# A minibinder against a Bacillales CBS domain-containing protein

The binder covered a mostly helical surface on a CBS domain-containing protein from Bacillales. Aromatic and aliphatic side chains lay there among charged ones, and the neighbouring loops exposed stretches of backbone. The binder was a helical miniprotein of 80 residues. All structures and outcomes described here were computed, and none was measured in an experiment.

Target sequence: MTTALEKELISRVRSAPVIAASGTCREALWVMFQHPESKCIVVCNPENEPLGLLMSERFFLIATGRLGIGLFYRETVVNYMNRLPLIADISTPLESLRNDAMNRLEMYRNDCVVVSRSGKFVGVLYVSDLLR

Starting binder: MEKAIKKLEEAVKGSPNPDAYKHLVKLLARANKEEALELLKDMGEIFENPKDPKLTDEEREGYIRIGRTAKRLYEEVKAE

This is the structural model for those sequences.
């Protein structure tokens, strides 16, 4: 039985592709190309616990940077992921989560929020869906 | 190389989400020959084998067309 608090977040939660911490930036780029509807990829460990967040637009800017694609391809995603994304339990009150999301540093304020249940990855919230 | 990029741009415009593929064109525009070959090889392999079972027939054909274009461009770039 879903609680009343979980019902508010569940209705807003979206799926997102997942990549392992051992994933390369090559693999991440191609996951992003195959999921153009998603703003992000979530990095998880084998226990399905979220470790970090890759926002697609920021990641593409890095990929087109001065390193060139050959060097970027060989790097692992953990070298570029946000290691401290906002991770919220599915039962978190919506207004509390809105406040936490808006209090993030400016560069991260529009980043997806990672949603968990008992520490396991469930999905993401886009800021637009969170504020709706 | 500009000719190959233009051909890919036209193929991407026919994709299910052409705006999402603008980044791929930018990556190719900045790539040297070896990087371009690697990108085009990956495009060919990945897009000719779409794994999402929810794709419509039209979406699947769009992905496959991009993959075939990439494989053709790979051979053109390699021959230069």
């Amino acid at each position: 039985m879903t609680t009343a608090l979980e019902k508010e977040l569940i209705s807003r939660v979206r799926s997102a592709p997942v990549i392992a911490a051992s994933g390369t930036c090559r693999e991440a780029l191609w996951v992003m190309f195959q999921h153009p509807e998603s703003k992000c990829i979530v990095v998880c460990n084998p226990e399905n616990e979220p470790l970090g967040l890759l926002m697609s637009e920021r990641f593409f800017l890095i990929a087109t940077g001065r390193l060139g694609i050959g060097l970027f391809y060989r790097e692992t995603v953990v070298n570029y992921m946000n290691r401290l994304p906002l991770i919220a339990d599915i039962s978190t009150p919506l207004e509390s989560l809105r406040n936490d999301a808006m209090n993030r540093l400016e560069m991260y304020r529009n980043d997806c929020v990672v949603v968990s249940r008992s520490g396991k990855f469930v999905g993401v919230l886009y800021v637009s869906d969170l504020l709706r | 190389m500009e000719k190959a990029i233009k051909k890919l741009e036209e193929a991407v415009k026919g994709s299910p989400n052409p705006d999402a593929y603008k980044h791929l064109v930018k990556l190719l525009a900045r790539a040297n020959k070896e990087e371009a070959l690697e990108l085009l090889k990956d495009m060919g392999e990945i897009f000719e084998n779409p794994k999402d079972p929810k794709l419509t027939d039209e979406e699947r054909e769009g992905y496959i067309r991009i993959g075939r274009t990439a494989k053709r461009l790979y051979e053109e770039v390699k021959a230069e």

Each variant carried one substitution and was compared with the working design, meaning the best sequence up to that point.

## Helix 3 and the target's aromatic side chains

The substitution M43D put aspartate in binder helix 3, where Met43 had rested against the target's Trp30. It was predicted to weaken binding severely. The variant could not be placed on the target with confidence. A likely reason was the cost of stripping water from a carboxylate in a nonpolar spot beside an indole ring.

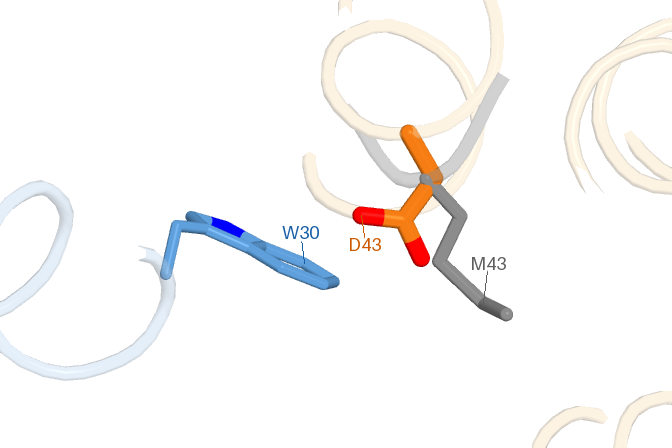
M43D laid onto the earlier design's pose, with the old side chain in gray, the new one in orange and the target's Trp30 in blue. These views use one predicted model apiece and draw its polar contacts as dashes; the text follows the consensus of the predictions, so the two can differ.

A turn further along, I46Y replaced an isoleucine that touched the target's Trp30 and Gln34. The variant scored about level with the working design and was not kept. Tyrosine reached the same residues, suggesting that there was room for a ring but little to gain from it. Elsewhere, binder Tyr21 lost its hydrogen bond to the backbone of target Phe33, and binder Glu38 lost its salt bridge to target Arg74.

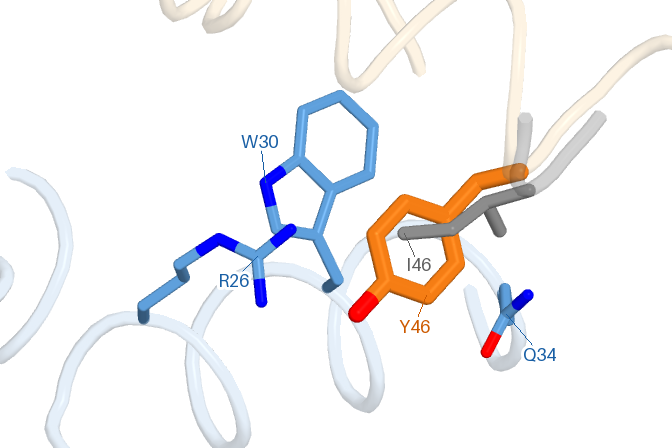
I46Y with the target's Arg26, Trp30 and Gln34.

E38R reversed the charge of that helix 3 glutamate, which lay against target Tyr73 as well as pairing with Arg74. By the model, this variant was less likely to bind. No reliable pose emerged. Since the salt bridge had disappeared in I46Y at no evident cost, repulsion between the new arginine and target Arg74 may have mattered more than the missing pair.

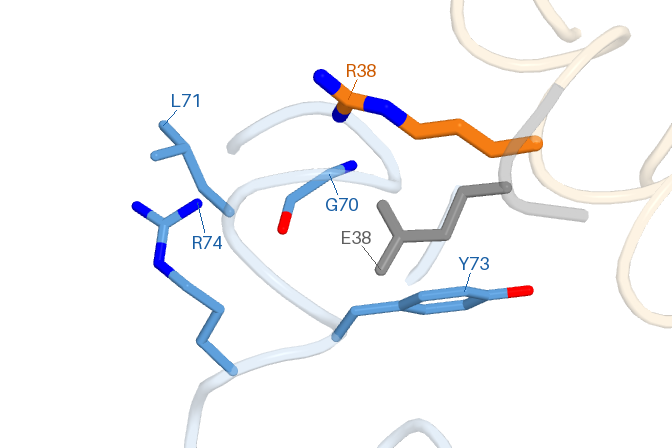
E38R near target residues Gly70, Leu71, Tyr73 and Arg74.

I46L exchanged the isoleucine beside target Trp30 and Gln34 for its isomer. Predicted binding was essentially unchanged, and the starting sequence remained the working design. Leucine touched only Trp30, and the same Tyr21 hydrogen bond and Glu38 salt bridge dropped away from the binder. Position 46 appeared to tolerate quite different shapes of largely nonpolar side chain.

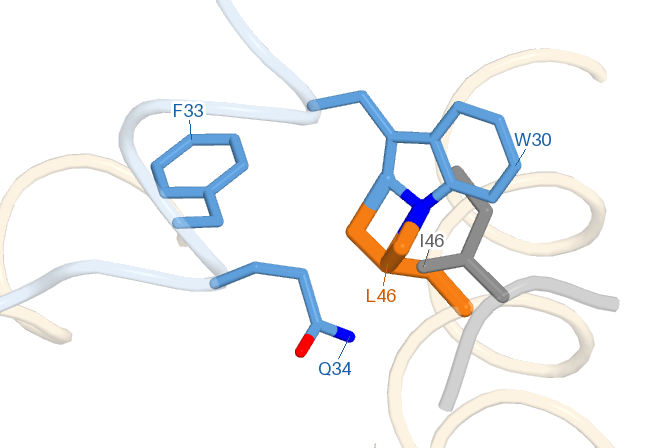
I46L alongside the target's Trp30, Phe33 and Gln34.

## The loop after helix 3

D52N turned a carboxylate into an amide in a binder loop, where Asp52 had made no lasting contact with the target. This was predicted to strengthen binding greatly, and the variant became the working design. Asn52 hydrogen-bonded to the target's Gln34 backbone and to Glu37, and it leaned on His35. Binder Lys54 gained a hydrogen bond to target Ser15, while binder Tyr63 bonded to the backbone of target Phe33 and touched Gln34. Binder Glu35 lost a hydrogen bond to the backbone of target Ile69.

Aspartate was probably repelled by the target's Glu37. Asparagine, nearly the same size but neutral and able to donate hydrogen bonds, could plausibly let the loop settle onto the surface.

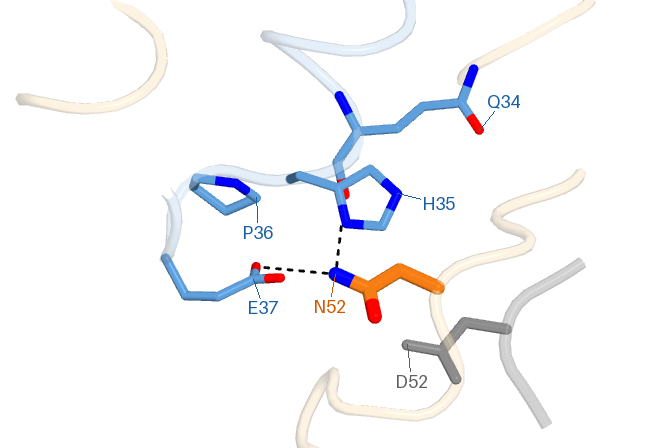
D52N with the target's Gln34, His35, Pro36 and Glu37.

## The face formed by helices 2 and 3

In binder helix 2, H23Y replaced a histidine that contacted target Phe33 and Phe60 and hydrogen-bonded to Glu57. The variant scored above the working design, so Tyr23 was carried forward alongside Asn52. Tyrosine preserved those interactions and added close contact with the target's Glu57 and Leu61, while binder Lys26 came to touch target Thr64. The larger ring seemed to fill this nonpolar patch better while still offering a donor to the glutamate.

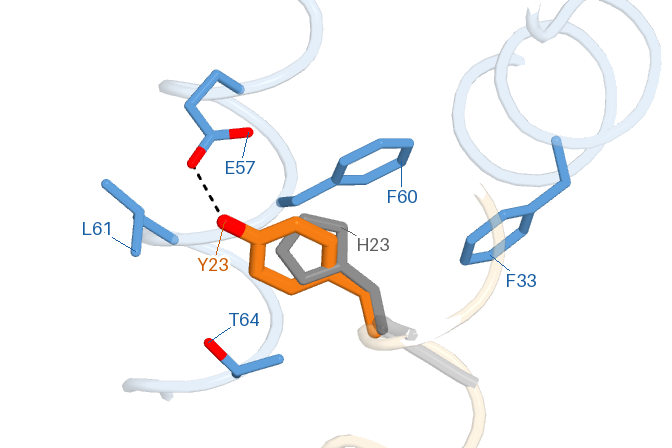
H23Y among target residues Phe33, Glu57, Phe60, Leu61 and Thr64.

D42L placed leucine in helix 3, where Asp42 had formed a salt bridge with target Arg26, hydrogen-bonded to Tyr73 and touched Trp30. The substitution was expected to hurt binding badly. The model found no dependable arrangement for the complex. Leucine resembles aspartate in outline but can neither pair with a charge nor accept a hydrogen bond, so it probably left the target's polar groups unsatisfied.

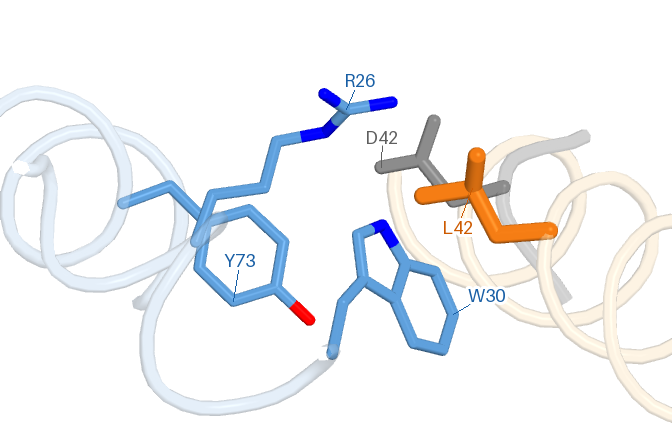
D42L with the target's Arg26, Trp30 and Tyr73.

R30E changed a helix 2 arginine that hydrogen-bonded to the backbone of target Thr64 and Arg66 and lay along Thr64 and Gly65. It was predicted to impair binding. Glutamate only grazed Thr64, presumably because it was shorter and could not donate hydrogen bonds to backbone carbonyls. Binder Asp42 gained a hydrogen bond to target Trp30, but binder Tyr23 lost its bond to Glu57, and binder Leu27 drew away from target Phe33.

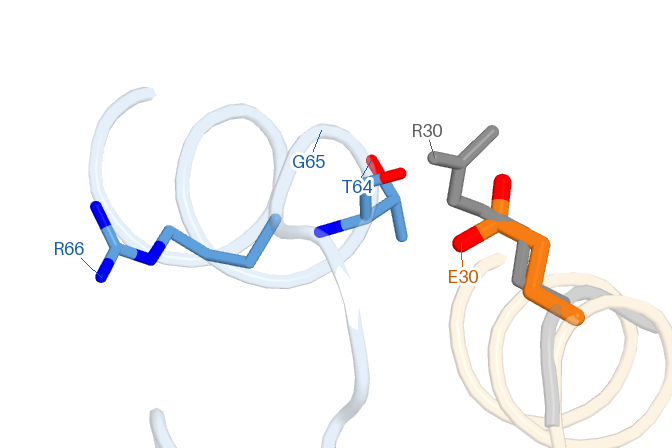
R30E beside the target's Thr64, Gly65 and Arg66.

Y23F removed the hydroxyl from binder Tyr23, which sat among target Phe33, Glu57, Phe60 and Leu61 and hydrogen-bonded to the glutamate. This variant scored below the working design. Phenylalanine kept Phe33 and Phe60 and reached Thr64, but no longer engaged Glu57 or Leu61. Binder Tyr63 also lost a hydrogen bond to the backbone of target Gln34. Together with the histidine result, this suggested that the position benefited from both a large ring and a hydrogen-bond donor.

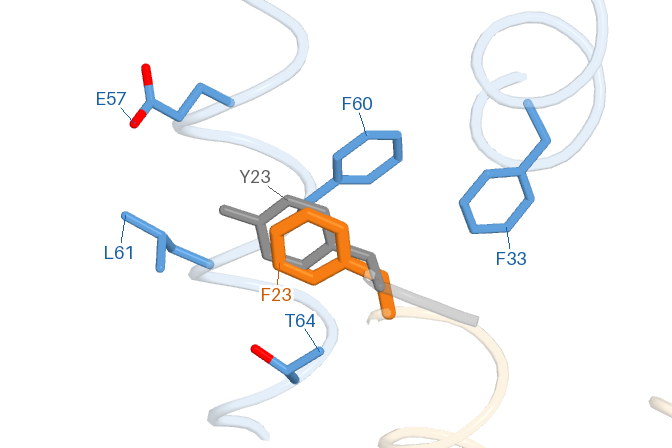
Y23F with target residues Phe33, Glu57, Phe60, Leu61 and Thor64.

E35D shortened a helix 3 glutamate by one methylene. In the working design, Glu35 lay across the target loop at Gly68, Ile69 and Gly70, hydrogen-bonding to the backbone of Ile69 and Gly70. The change was predicted to weaken binding. Aspartate retained only the contact with Ile69 and the bond to Gly70. Binder Tyr23 and Leu27 both left target Phe33, and binder Tyr63 lost its bond to the Gln34 backbone. With the charge unchanged, shorter reach was the likely cause.

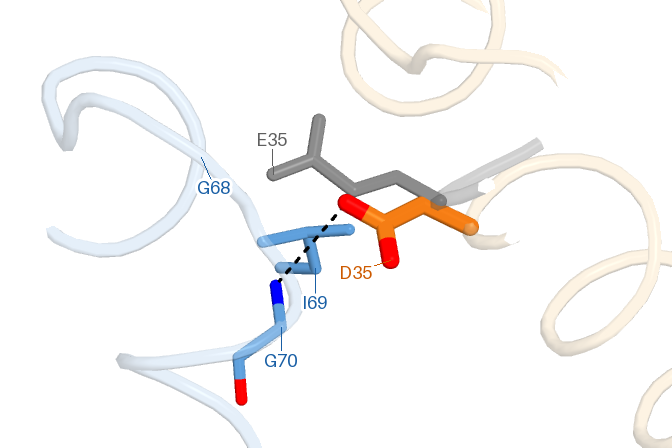
E35D at the target's Gly68, Ile69 and Gly70.

L24Y introduced tyrosine in helix 2, where Leu24 had nestled against target Trp30 and Phe33. The model rated the variant far less likely to bind. Tyr24 engaged neither ring and merely brushed target Tyr73. Binder Tyr23 lost its contact with Phe33 and its bond to Glu57, and binder Leu27 parted from target Leu29. The space was probably too tight for tyrosine, which then disturbed its neighbours.

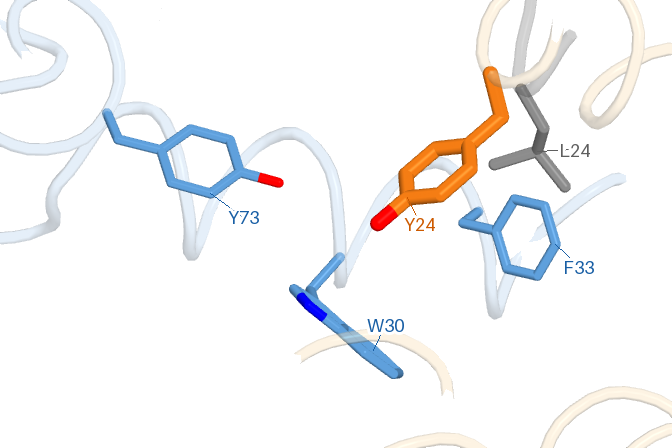
L24Y with the target's Trp30, Phe33 and Tyr73.

D42M substituted methionine for the binder aspartate that met target Arg26, Trp30 and Tyr73. It scored far below the working design. Methionine touched Arg26 and Trp30, but the salt bridge and the Tyr73 hydrogen bond were gone. Binder Ala20 and Tyr21 picked up target Pro36, and binder Glu38 paired with Arg26, while the binder's Tyr23 and Leu27 lost Phe33 and its Leu24 lost Trp30. As with leucine, nonpolar bulk seemed unable to stand in for aspartate's polar interactions.

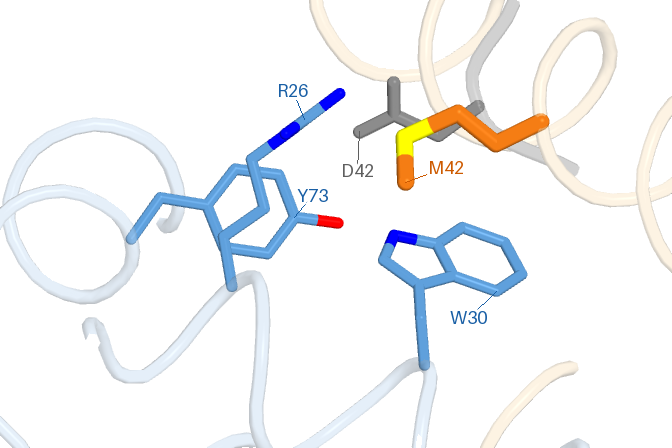
D42M beside target residues Arg26, Trp30 and Tyr73.

L27D altered a helix 2 leucine surrounded by the target's Leu29, Phe33, Ala63, Thr64 and Ile69. It was predicted to impair binding sharply. The binder's placement became uncertain, so no new contacts could be assigned. Burying a charge in this largely hydrophobic pocket was the probable penalty.

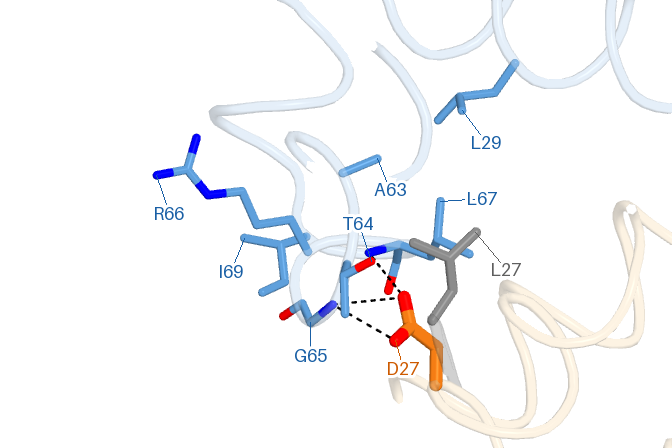
L27D with target residues including Leu29, Ala63, Thr64 and Ile69.

## The loop and its flanking helices

In the binder loop, K54S replaced a lysine that hydrogen-bonded to target Ser15 and lay against Glu37. It was expected neither to help nor to hurt, and Lys54 stayed. Serine made only glancing contact with Glu37, and binder Leu27 lost touch with target Leu29. The lysine's contacts apparently contributed little, as is common for flexible side chains near solvent.

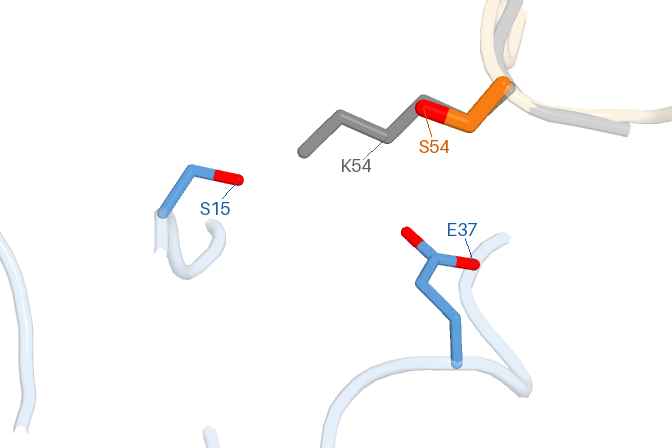
K54S with the target's Ser15 and Glu37.

M43Y set an aromatic ring in place of the helix 3 methionine that touched target Trp30. Binding was predicted to be much weaker. Tyr43 met target Phe33 instead, and the binder shifted on the surface. Its Leu27 traded target Ile69 for Phe60 and Leu67, and its Glu35 also reached Leu67. Binder Leu24 and Lys26 lost target Trp30 and Thor64, respectively. Taken with M43D, this suggested that the site needed a nonpolar side chain slim or flexible enough to fit beside Trp30.

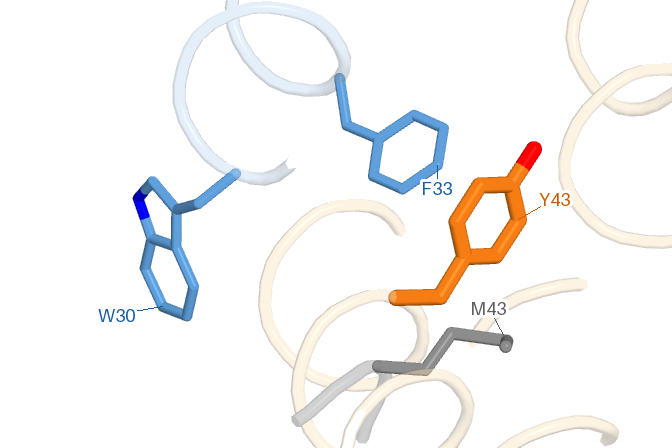
M43Y next to the target's Trp30 and Phe33.

In binder helix 4, Y63M replaced a tyrosine that hydrogen-bonded to the backbone of target Phe33 and Gln34 and touched both residues and Pro36. The substitution was predicted to improve binding and entered the working design. Met63 contacted only Gln34. However, binder Tyr21 now lay against target Phe33 and bonded to its backbone, and binder Asn17 reached target Pro36. The methionine's own contacts did not explain the gain, though a slimmer side chain may have let those other residues settle in.

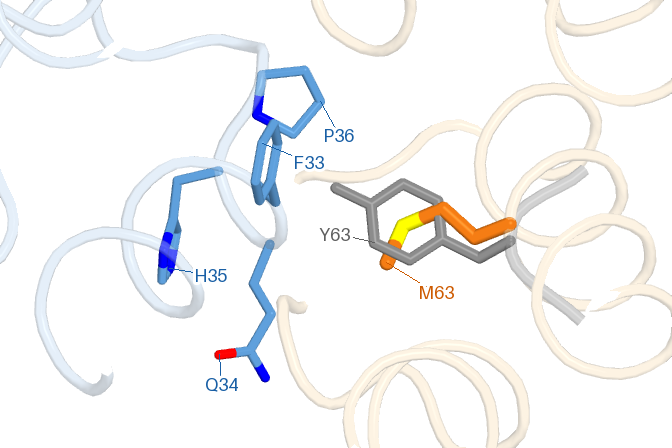
Y63M with target residues Phe33, Gln34, His35 and Pro36.

L55V put valine in the binder loop, where Leu55 had touched target Pro36. The variant scored about the same as the working design and was not adopted. Valine still reached Pro36, so a smaller aliphatic group seemed sufficient. The binder's Asn17 contact with Pro36 and its Tyr21 bond to the Phe33 backbone disappeared, which cautioned against crediting either alone for the effect of Y63M.

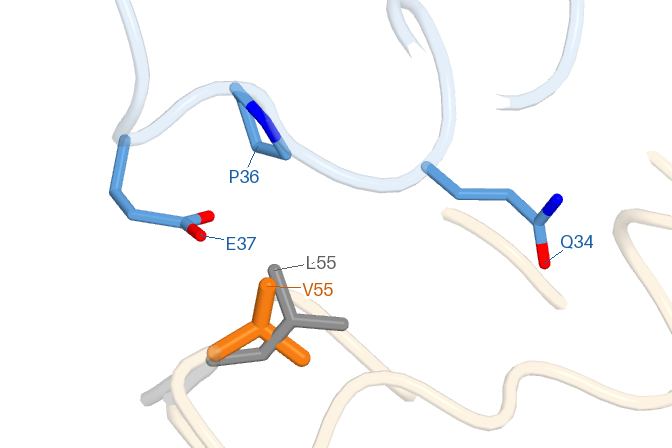
L55V near the target's Gln34, Pro36 and Glu37.

## The interface as a whole

The best design combined D52N, H23Y and Y63M. It scored far above the starting binder, and its interface was modelled with confidence.

Final binder: MEKAIKKLEEAVKGSPNPDAYKYLVKLLARANKEEALELLKDMGEIFENPKNPKLTDEEREGMIRIGRTAKRLYEEVKAE

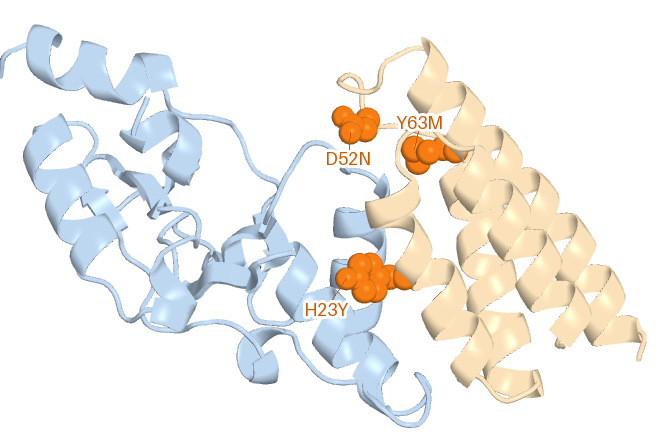
The final complex, with the target in pale blue, the binder in pale orange and the side chains changed by H23Y, D52N and Y63M as orange spheres.

The predictions favored a snug nonpolar centre, with binder Leu24, Leu27 and Met43 covering the target's Trp30, Phe33 and Ile69. Aspartate at binder position 27 or 43, or tyrosine at 24 or 43, carried a large predicted cost. Binder Tyr21, Leu39 and Phe47 also touched this patch but were not varied.

Around that centre, the predictions favored polar groups matched in charge and reach. The binder did best with aspartate at 42 for target Arg26 and Tyr73, glutamate at 35 for the backbone around target Gly70, and arginine at 30 for the backbone of target Thr64 and Arg66. Tyrosine at 23 supplied both a ring and a donor for target Glu57, and neutral asparagine at 52 suited the stretch from target Gln34 to Glu37. Methionine was preferred to tyrosine at binder position 63, while positions 46, 54 and 55 tolerated the replacements tried. The choices to avoid in this outer region, by the model, were a nonpolar side chain at 42, an acid at 30 or 52, a shorter acid at 35, a ring without a donor at 23, and a positive charge at 38 facing the target's Arg74.